# Shaping a minibinder against a Citrobacter Rap1a-domain protein

The target is a Rap1a immunity protein domain-containing protein from Citrobacter, and the sequence used here may be just one domain of it. The binding site is mostly helical, with loops at its edges. The binder is a 64-residue miniprotein that faces it with three helices. All the structures and outcomes here are model predictions, and none comes from an experiment.

Target sequence: MNTIAKLILTFSLYIPLVSHAENTEEFNGDYLLNGYELYEKDHNAIYQLPASAAFSGYVRGIVTVLSAEKDICISDPFDINQAFDVVGSLLKTNPQERNNLPAVIVAEALVEKYPCSPNGPSQRN

Starting binder: MSREGFDLLESKLRSVAEDPSLSPTLRENAREALEDLDAVAASPSEEDAEFLRDFGESFLEAFQ

Backbone model:
Amino acid sequence: MNTIAKLILTFSLYIPLVSHAENTEEFNGDYLLNGYELYEKDHNAIYQLPASAAFSGYVRGIVTVLSAEKDICISDPFDINQAFDVVGSLLKTNPQERNNLPAVIVAEALVEKYPCSPNGPSQRN
Amino acid sequence: MSREGFDLLESKLRSVAEDPSLSPTLRENAREALEDLDAVAASPSEEDAEFLRDFGESFLEAFQ
């Protein structure tokens, strides 16, 4: 058995362990922010990386539910990437918000950005 | 694994996608969200099972 074959086997075992260990964090505000940052670097991350898919699925799902229940009001057409940026910006600028429940963080950001205000966009204002 | 919160979110999204009285934009958003959640659920690692549980619990607490 040659020395090169032993090195290849050792190296292969080492690499998967290191990568795996760094992605096992709790699903919290820090996890959401990491998913957003992956999306910022490459918008295809939401289709390729679990952390980014969890972020996009949460934001897209909550936008949809809140809109259907009339808790928020989105435009037609609607740009989902703006919703991603709204949530991501809140997480980046408010470290203390990262300790809240992920669904609460997302919902609060969306309610702030997309209020249903019959008086706001109406002729009265 | 407990998927109650995840199933609730999926159920609400299907209800939106299948409701012809809702706008085309909202129904499209619902279908895309279901695809995103399927991608999360299709990751079969032990870590993904923990993520799905915490994912669902967060939603359930916020919307129940």

Each variant is built on the incumbent, the best design so far, and compared with it. Changes are always in the binder, and target residues are marked as such.

## 1. What does L9W/S58F do to helices 1 and 3?

Result: The pair is predicted to be harmful, and the starting design stays. Originally, L9 rests against target G61, while S58 touches target P102 and hydrogen-bonds to target Y58 and the backbone of target A103. With both aromatics present, the model cannot place the binder reliably. Crowding is plausible, but neither change can be singled out.

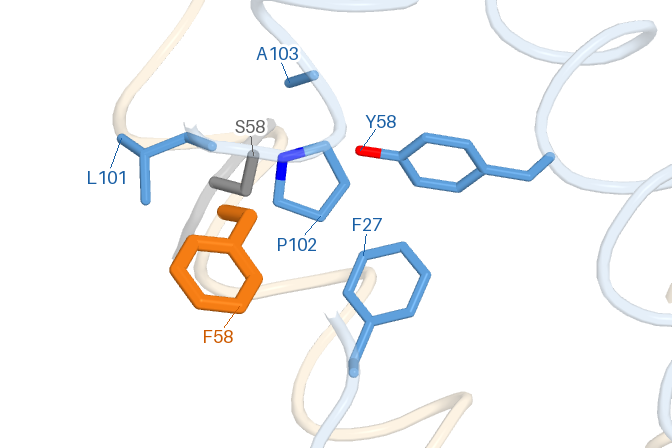
S58F near target F27, Y58 and L101–A103, with the old side chain gray, the new one orange and target residues blue, as in all the close-ups. Here and below, any dashes link polar atoms that lie close in one sampled model; only those that persist from model to model count as bonds in the text.

## 2. How does S58D fare in helix 3?

Result: The predicted effect is strongly positive, and S58D enters the incumbent. Aspartate keeps serine's hydrogen bonds and its contact with target P102, while also fitting against target F27, Y58 and A103. Elsewhere, L9 reaches target Y58 and D36 bonds to the backbone of target G57, though F59 leaves target I62. A short carboxylate probably fills this spot better while holding its oxygens within reach of the target's donors.

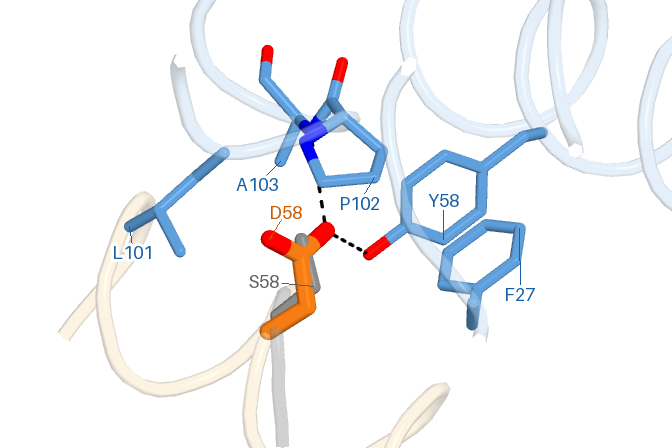
S58D beside target F27, Y58, L101, P102 and A103.

## 3. What comes of adding a hydroxyl with F55Y?

Result: F55Y is predicted to be harmful and is dropped. Tyrosine retains phenylalanine's contacts with target F27, A54 and Y58, and adds hydrogen bonds to the backbone of the latter two. Binder E47 also no longer lies close to the like-charged target E25. These contacts do not explain the setback, although the cost of stripping water from a hydroxyl could contribute.

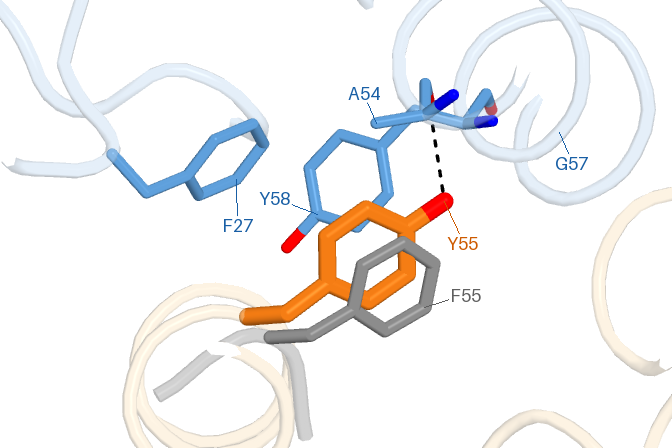
F55Y with target F27, A54, G57 and Y58.

## 4. What happens with F63I at the end of helix 3?

Result: The predicted effect is strongly negative, so F63 stays. Its ring lies against a nonpolar patch formed by target I62, L66 and A103. Isoleucine loses that patch and only grazes target V65 and E69, while contacts shift elsewhere in the interface. Hydrophobicity alone seems insufficient here: the shorter, branched side chain probably lacks the ring's reach.

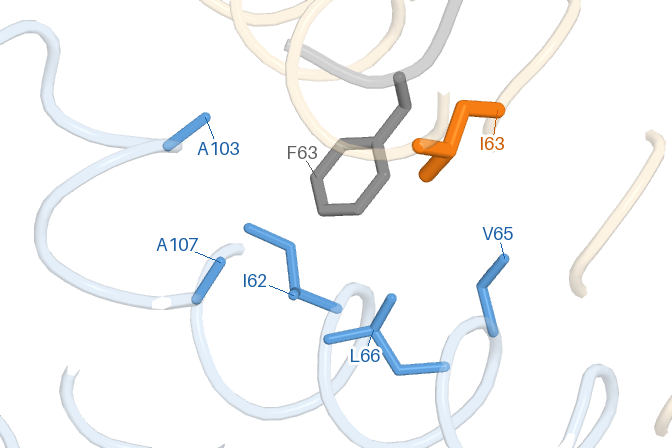
F63I among target I62, V65, L66, A103 and A107.

## 5. How does the longer, neutral D58Q compare?

Result: D58Q is predicted to be very harmful and is discarded. Aspartate sits closely between target Y58 and the target's P102–A103 stretch, but glutamine yields no dependable arrangement of the complex. Its extra carbon may push the polar tip past its partners, though the loss of charge could also matter.

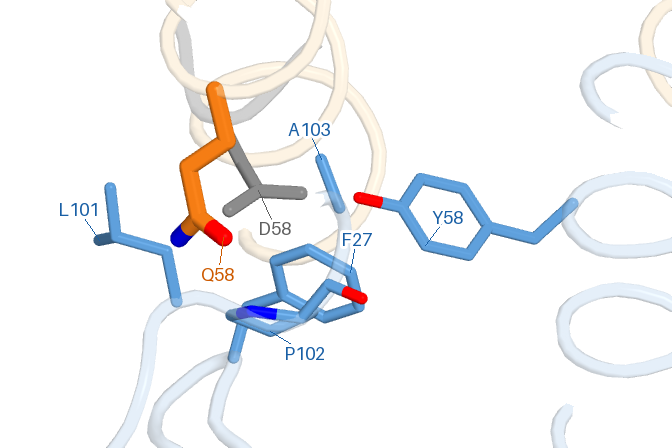
D58Q shown with target F27, Y58 and L101–A103.

## 6. What does A30E bring to helix 2?

Result: This change has a large negative predicted effect, and alanine remains. A30 only brushes target T64, and with glutamate the model finds no convincing way to seat the binder. A residue with little contact may still occupy a tight space, where a long, charged side chain would be hard to accommodate.

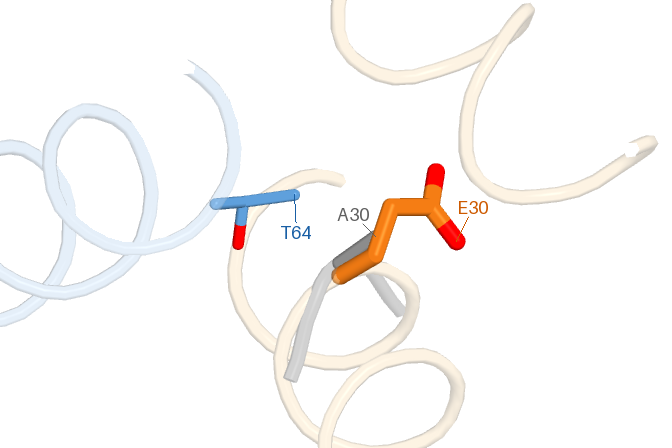
A30E next to target T64.

## 7. What follows from trimming a side chain with D58A?

Result: The variant is predicted to be harmful and is not kept. Alanine touches only target P102, giving up aspartate's hydrogen bonds to target Y58 and A103 along with its wider packing. L9 also loses target Y58. A methyl group apparently fits here but cannot satisfy the polar partners.

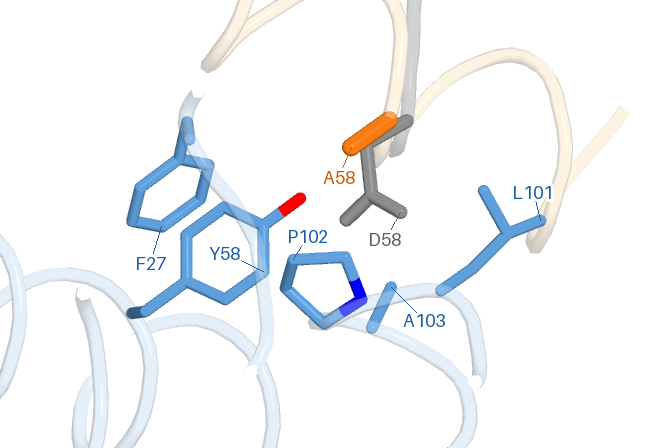
D58A alongside target F27, Y58 and L101–A103.

## 8. How does D36N, an acid-to-amide swap in helix 2, turn out?

Result: The predicted effect is sharply negative, so D36 is retained. Asparagine still hydrogen-bonds to target S56 and touches target G57, but it loses the salt bridge to target R60 and the bond to the target G57 backbone. F55 also loses some of its hold on target A54 and Y58. Since the two side chains are nearly the same shape, the negative charge is probably what matters.

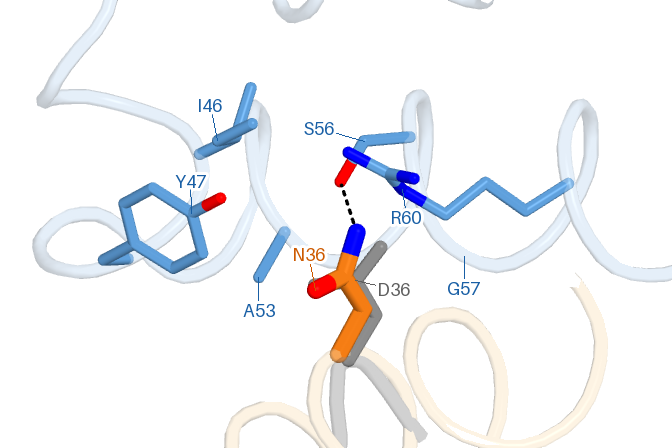
D36N surrounded by target I46, Y47, A53, S56, G57 and R60.

## 9. What about a nonpolar change, A30L?

Result: A30L is predicted to be strongly harmful and is rejected. Replacing the alanine that skims target T64 again leaves the binder's placement uncertain. Charged glutamate and oily leucine both fare badly, which points to size as the shared problem.

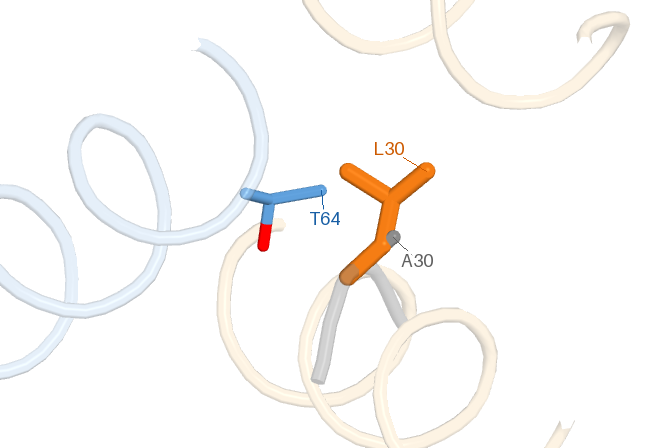
A30L next to target T64.

## 10. What does reversing a charge with D58R do?

Result: Its predicted effect is large and negative, and aspartate stays. Arginine makes no lasting contact with the target, so the bonds to target Y58 and A103 disappear. Backbone hydrogen bonds involving binder D36, F55 and F59 go too. A long side chain that donates hydrogen bonds seems poorly matched to a spot that favors a compact acceptor.

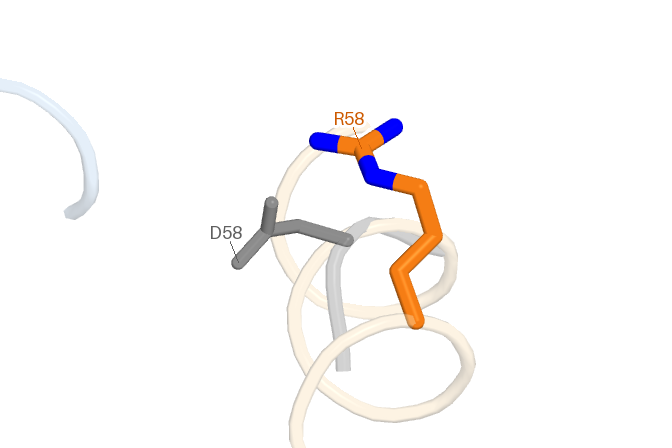
D58R, with the old binder laid onto the new pose and no target residue near enough to draw.

## 11. How does F55M fare in helix 3?

Result: F55M is predicted to be helpful and joins S58D in the incumbent. Methionine meets the same target residues as phenylalanine, F27, A54 and Y58, and keeps the backbone hydrogen bond to target Y58. The contacts alone do not explain the gain. A flexible, nonpolar chain may settle between the target's rings more easily than the rigid phenylalanine or tyrosine.

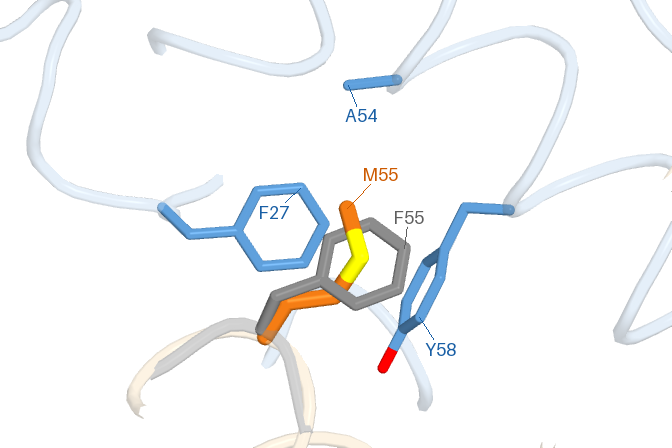
F55M against target F27, A54 and Y58.

## 12. What does N29I/E32D do in helix 2?

Result: Together the changes are predicted to be helpful, and both are carried forward. N29 hydrogen-bonds to target T64 and the backbone of target R60, whereas I29 trades those bonds for packing against target R60, V63 and F78. D32 preserves glutamate's salt bridge to target R60, and D58 gains contact with target L101. The added nonpolar burial is a plausible cause, but this variant cannot separate the two changes.

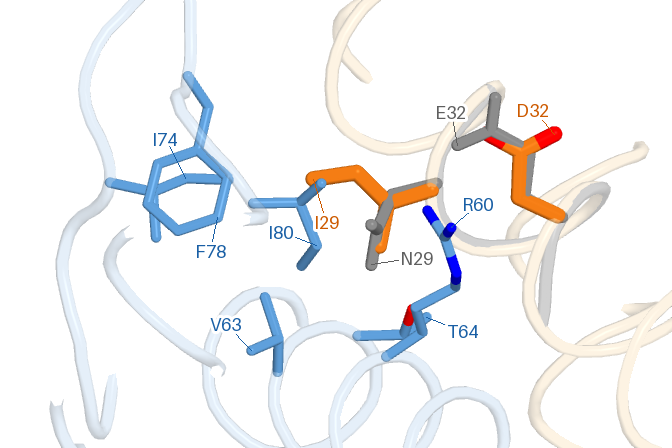
N29I/E32D near target R60, V63, T64, I74, F78 and I80.

## 13. How does L13E play out in helix 1?

Result: The predicted effect is negative, and leucine stays. L13 covers target G61 and T64. Glutamate still touches the glycine and now hydrogen-bonds to the threonine, which binder I29 and A30 also press against. The new bond probably cannot repay the cost of partly burying a charge that has no salt-bridge partner.

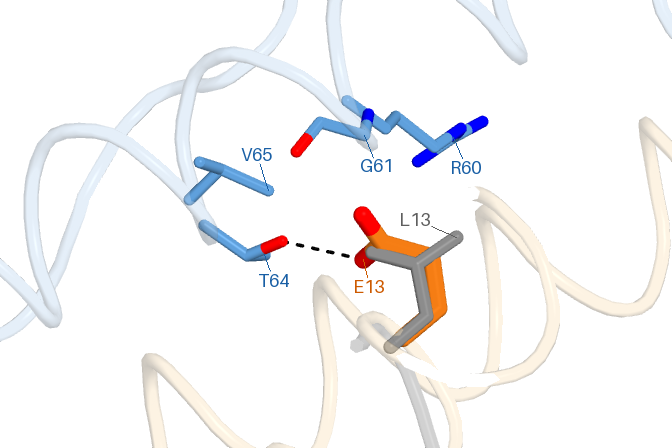
L13E facing target R60, G61, T64 and V65.

## 14. What comes of D48N/E61R in helix 3?

Result: The pair is predicted to be helpful, and the incumbent takes both changes. D48 sits near target E25, acid beside acid, while N48 has no persistent target contact. R61 leans on target L101 just as glutamate does. Relief of charge repulsion may account for the gain, though neither change is tested alone.

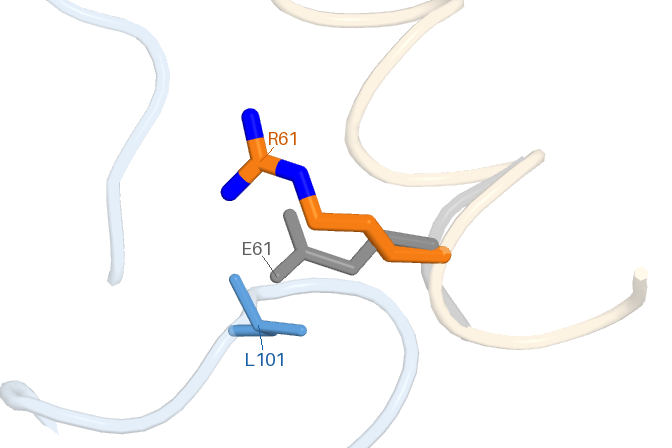
E61R beside target L101.

## 15. What happens when D32S removes an acid from helix 2?

Result: D32S is predicted to be harmless, but it offers no clear gain and D32 stays. Serine still touches target R60 while giving up the salt bridge. Compare D36N, which loses a bridge to the same arginine and fares far worse. The two acids seem to have unequal roles, with D36 doing the more important work.

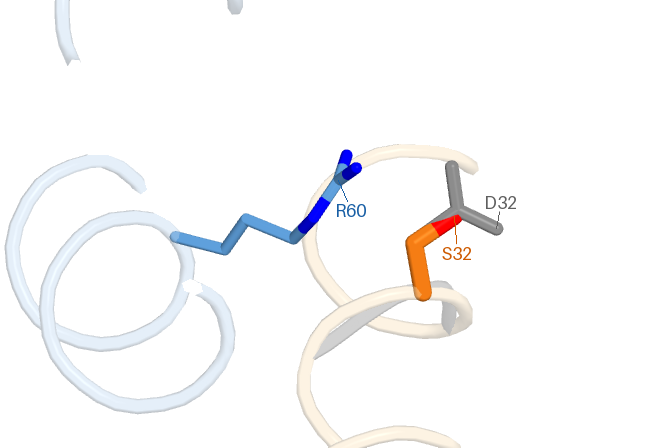
D32S with target R60.

## 16. How does T25G/M55S affect helices 2 and 3?

Result: The predicted effect is strongly negative, and neither change is kept. T25 hydrogen-bonds to target D76 and rests on target F78, but glycine offers only a backbone bond to the aspartate. S55 still reaches target F27 and Y58 but loses methionine's contact with target A54, and F59 no longer presses against target Y58. Both changes remove packing surface, and glycine can loosen a helix, so either could be responsible.

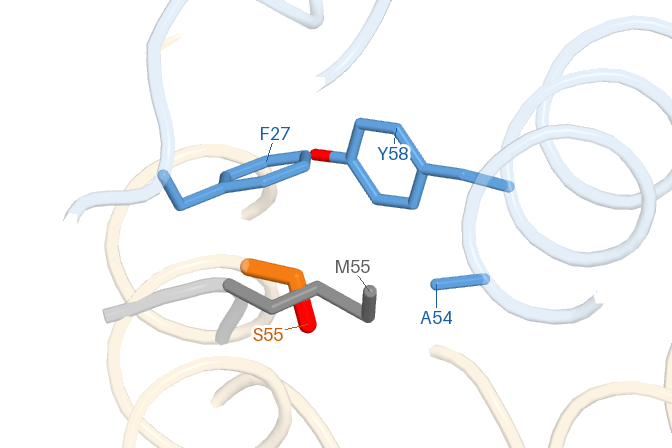
M55S near target F27, A54 and Y58.

## 17. What does F51I do in helix 3?

Result: The predicted effect is neutral, so the incumbent keeps F51. Phenylalanine contacts target F27, Y31 and A54. Isoleucine holds on to the two aromatics and exchanges the alanine for target E26. N48 picks up target P50, while D58 loses target F27 and L101. These shifts may roughly cancel, and a ring appears less necessary here than at binder position 63.

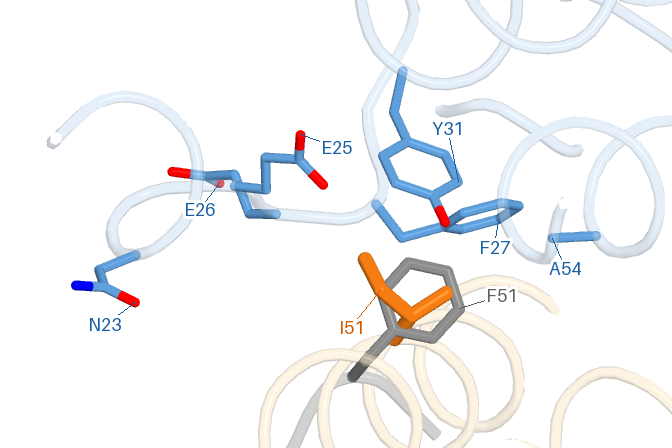
F51I among target N23, E25, E26, F27, Y31 and A54.

## 18. How does L13N compare in helix 1?

Result: This change is predicted to be harmless without being an improvement, and L13 remains. Asparagine keeps leucine's contacts with target G61 and T64, adding hydrogen bonds to the glycine's backbone and to the threonine. L9 gains target G61, while L26 loses target T64. Polarity is evidently tolerated, which suggests that the trouble with L13E is its charge or extra length.

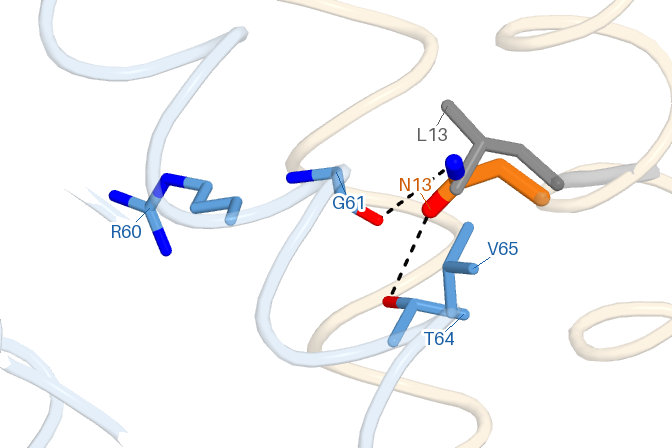
L13N facing target R60, G61, T64 and V65.

## The best design

The best design is the one from variant 14, carrying N29I/E32D/D48N/F55M/S58D/E61R. It is predicted to be far better than the start, and its interface is modelled with confidence.

Final binder: MSREGFDLLESKLRSVAEDPSLSPTLREIARDALEDLDAVAASPSEENAEFLRDMGEDFLRAFQ

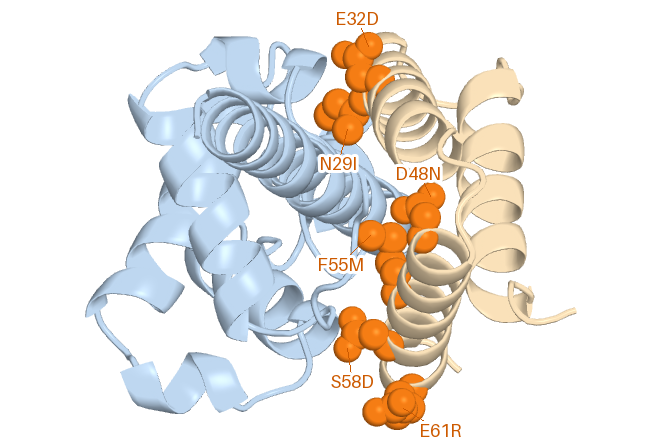
The whole final complex, with the target pale blue, the binder pale orange and side chains that differ from the start as orange spheres.

## What this target wants from a binder

The predictions favor two aspartates as anchors. Binder D36 pairs with target R60 and hydrogen-bonds to target S56 and G57. Binder D58 fits beside target Y58 and the backbone of target A103, where serine and alanine do less well and glutamine and arginine do far worse.

Around these anchors, they favor nonpolar side chains of the right shape: phenylalanine at binder position 63 for target I62, L66 and A103, and methionine at 55 for target F27, A54 and Y58. Isoleucine at 29, against target V63 and F78, and a neutral residue at 48, near target E25, also look useful, though each is supported only as part of a pair.

There is some latitude, since binder position 13 accepts leucine or asparagine, 32 aspartate or serine, and 51 phenylalanine or isoleucine. The predictions argue against bulk at binder position 30, glutamate at 13, tyrosine at 55, isoleucine at 63, and neutralizing D36.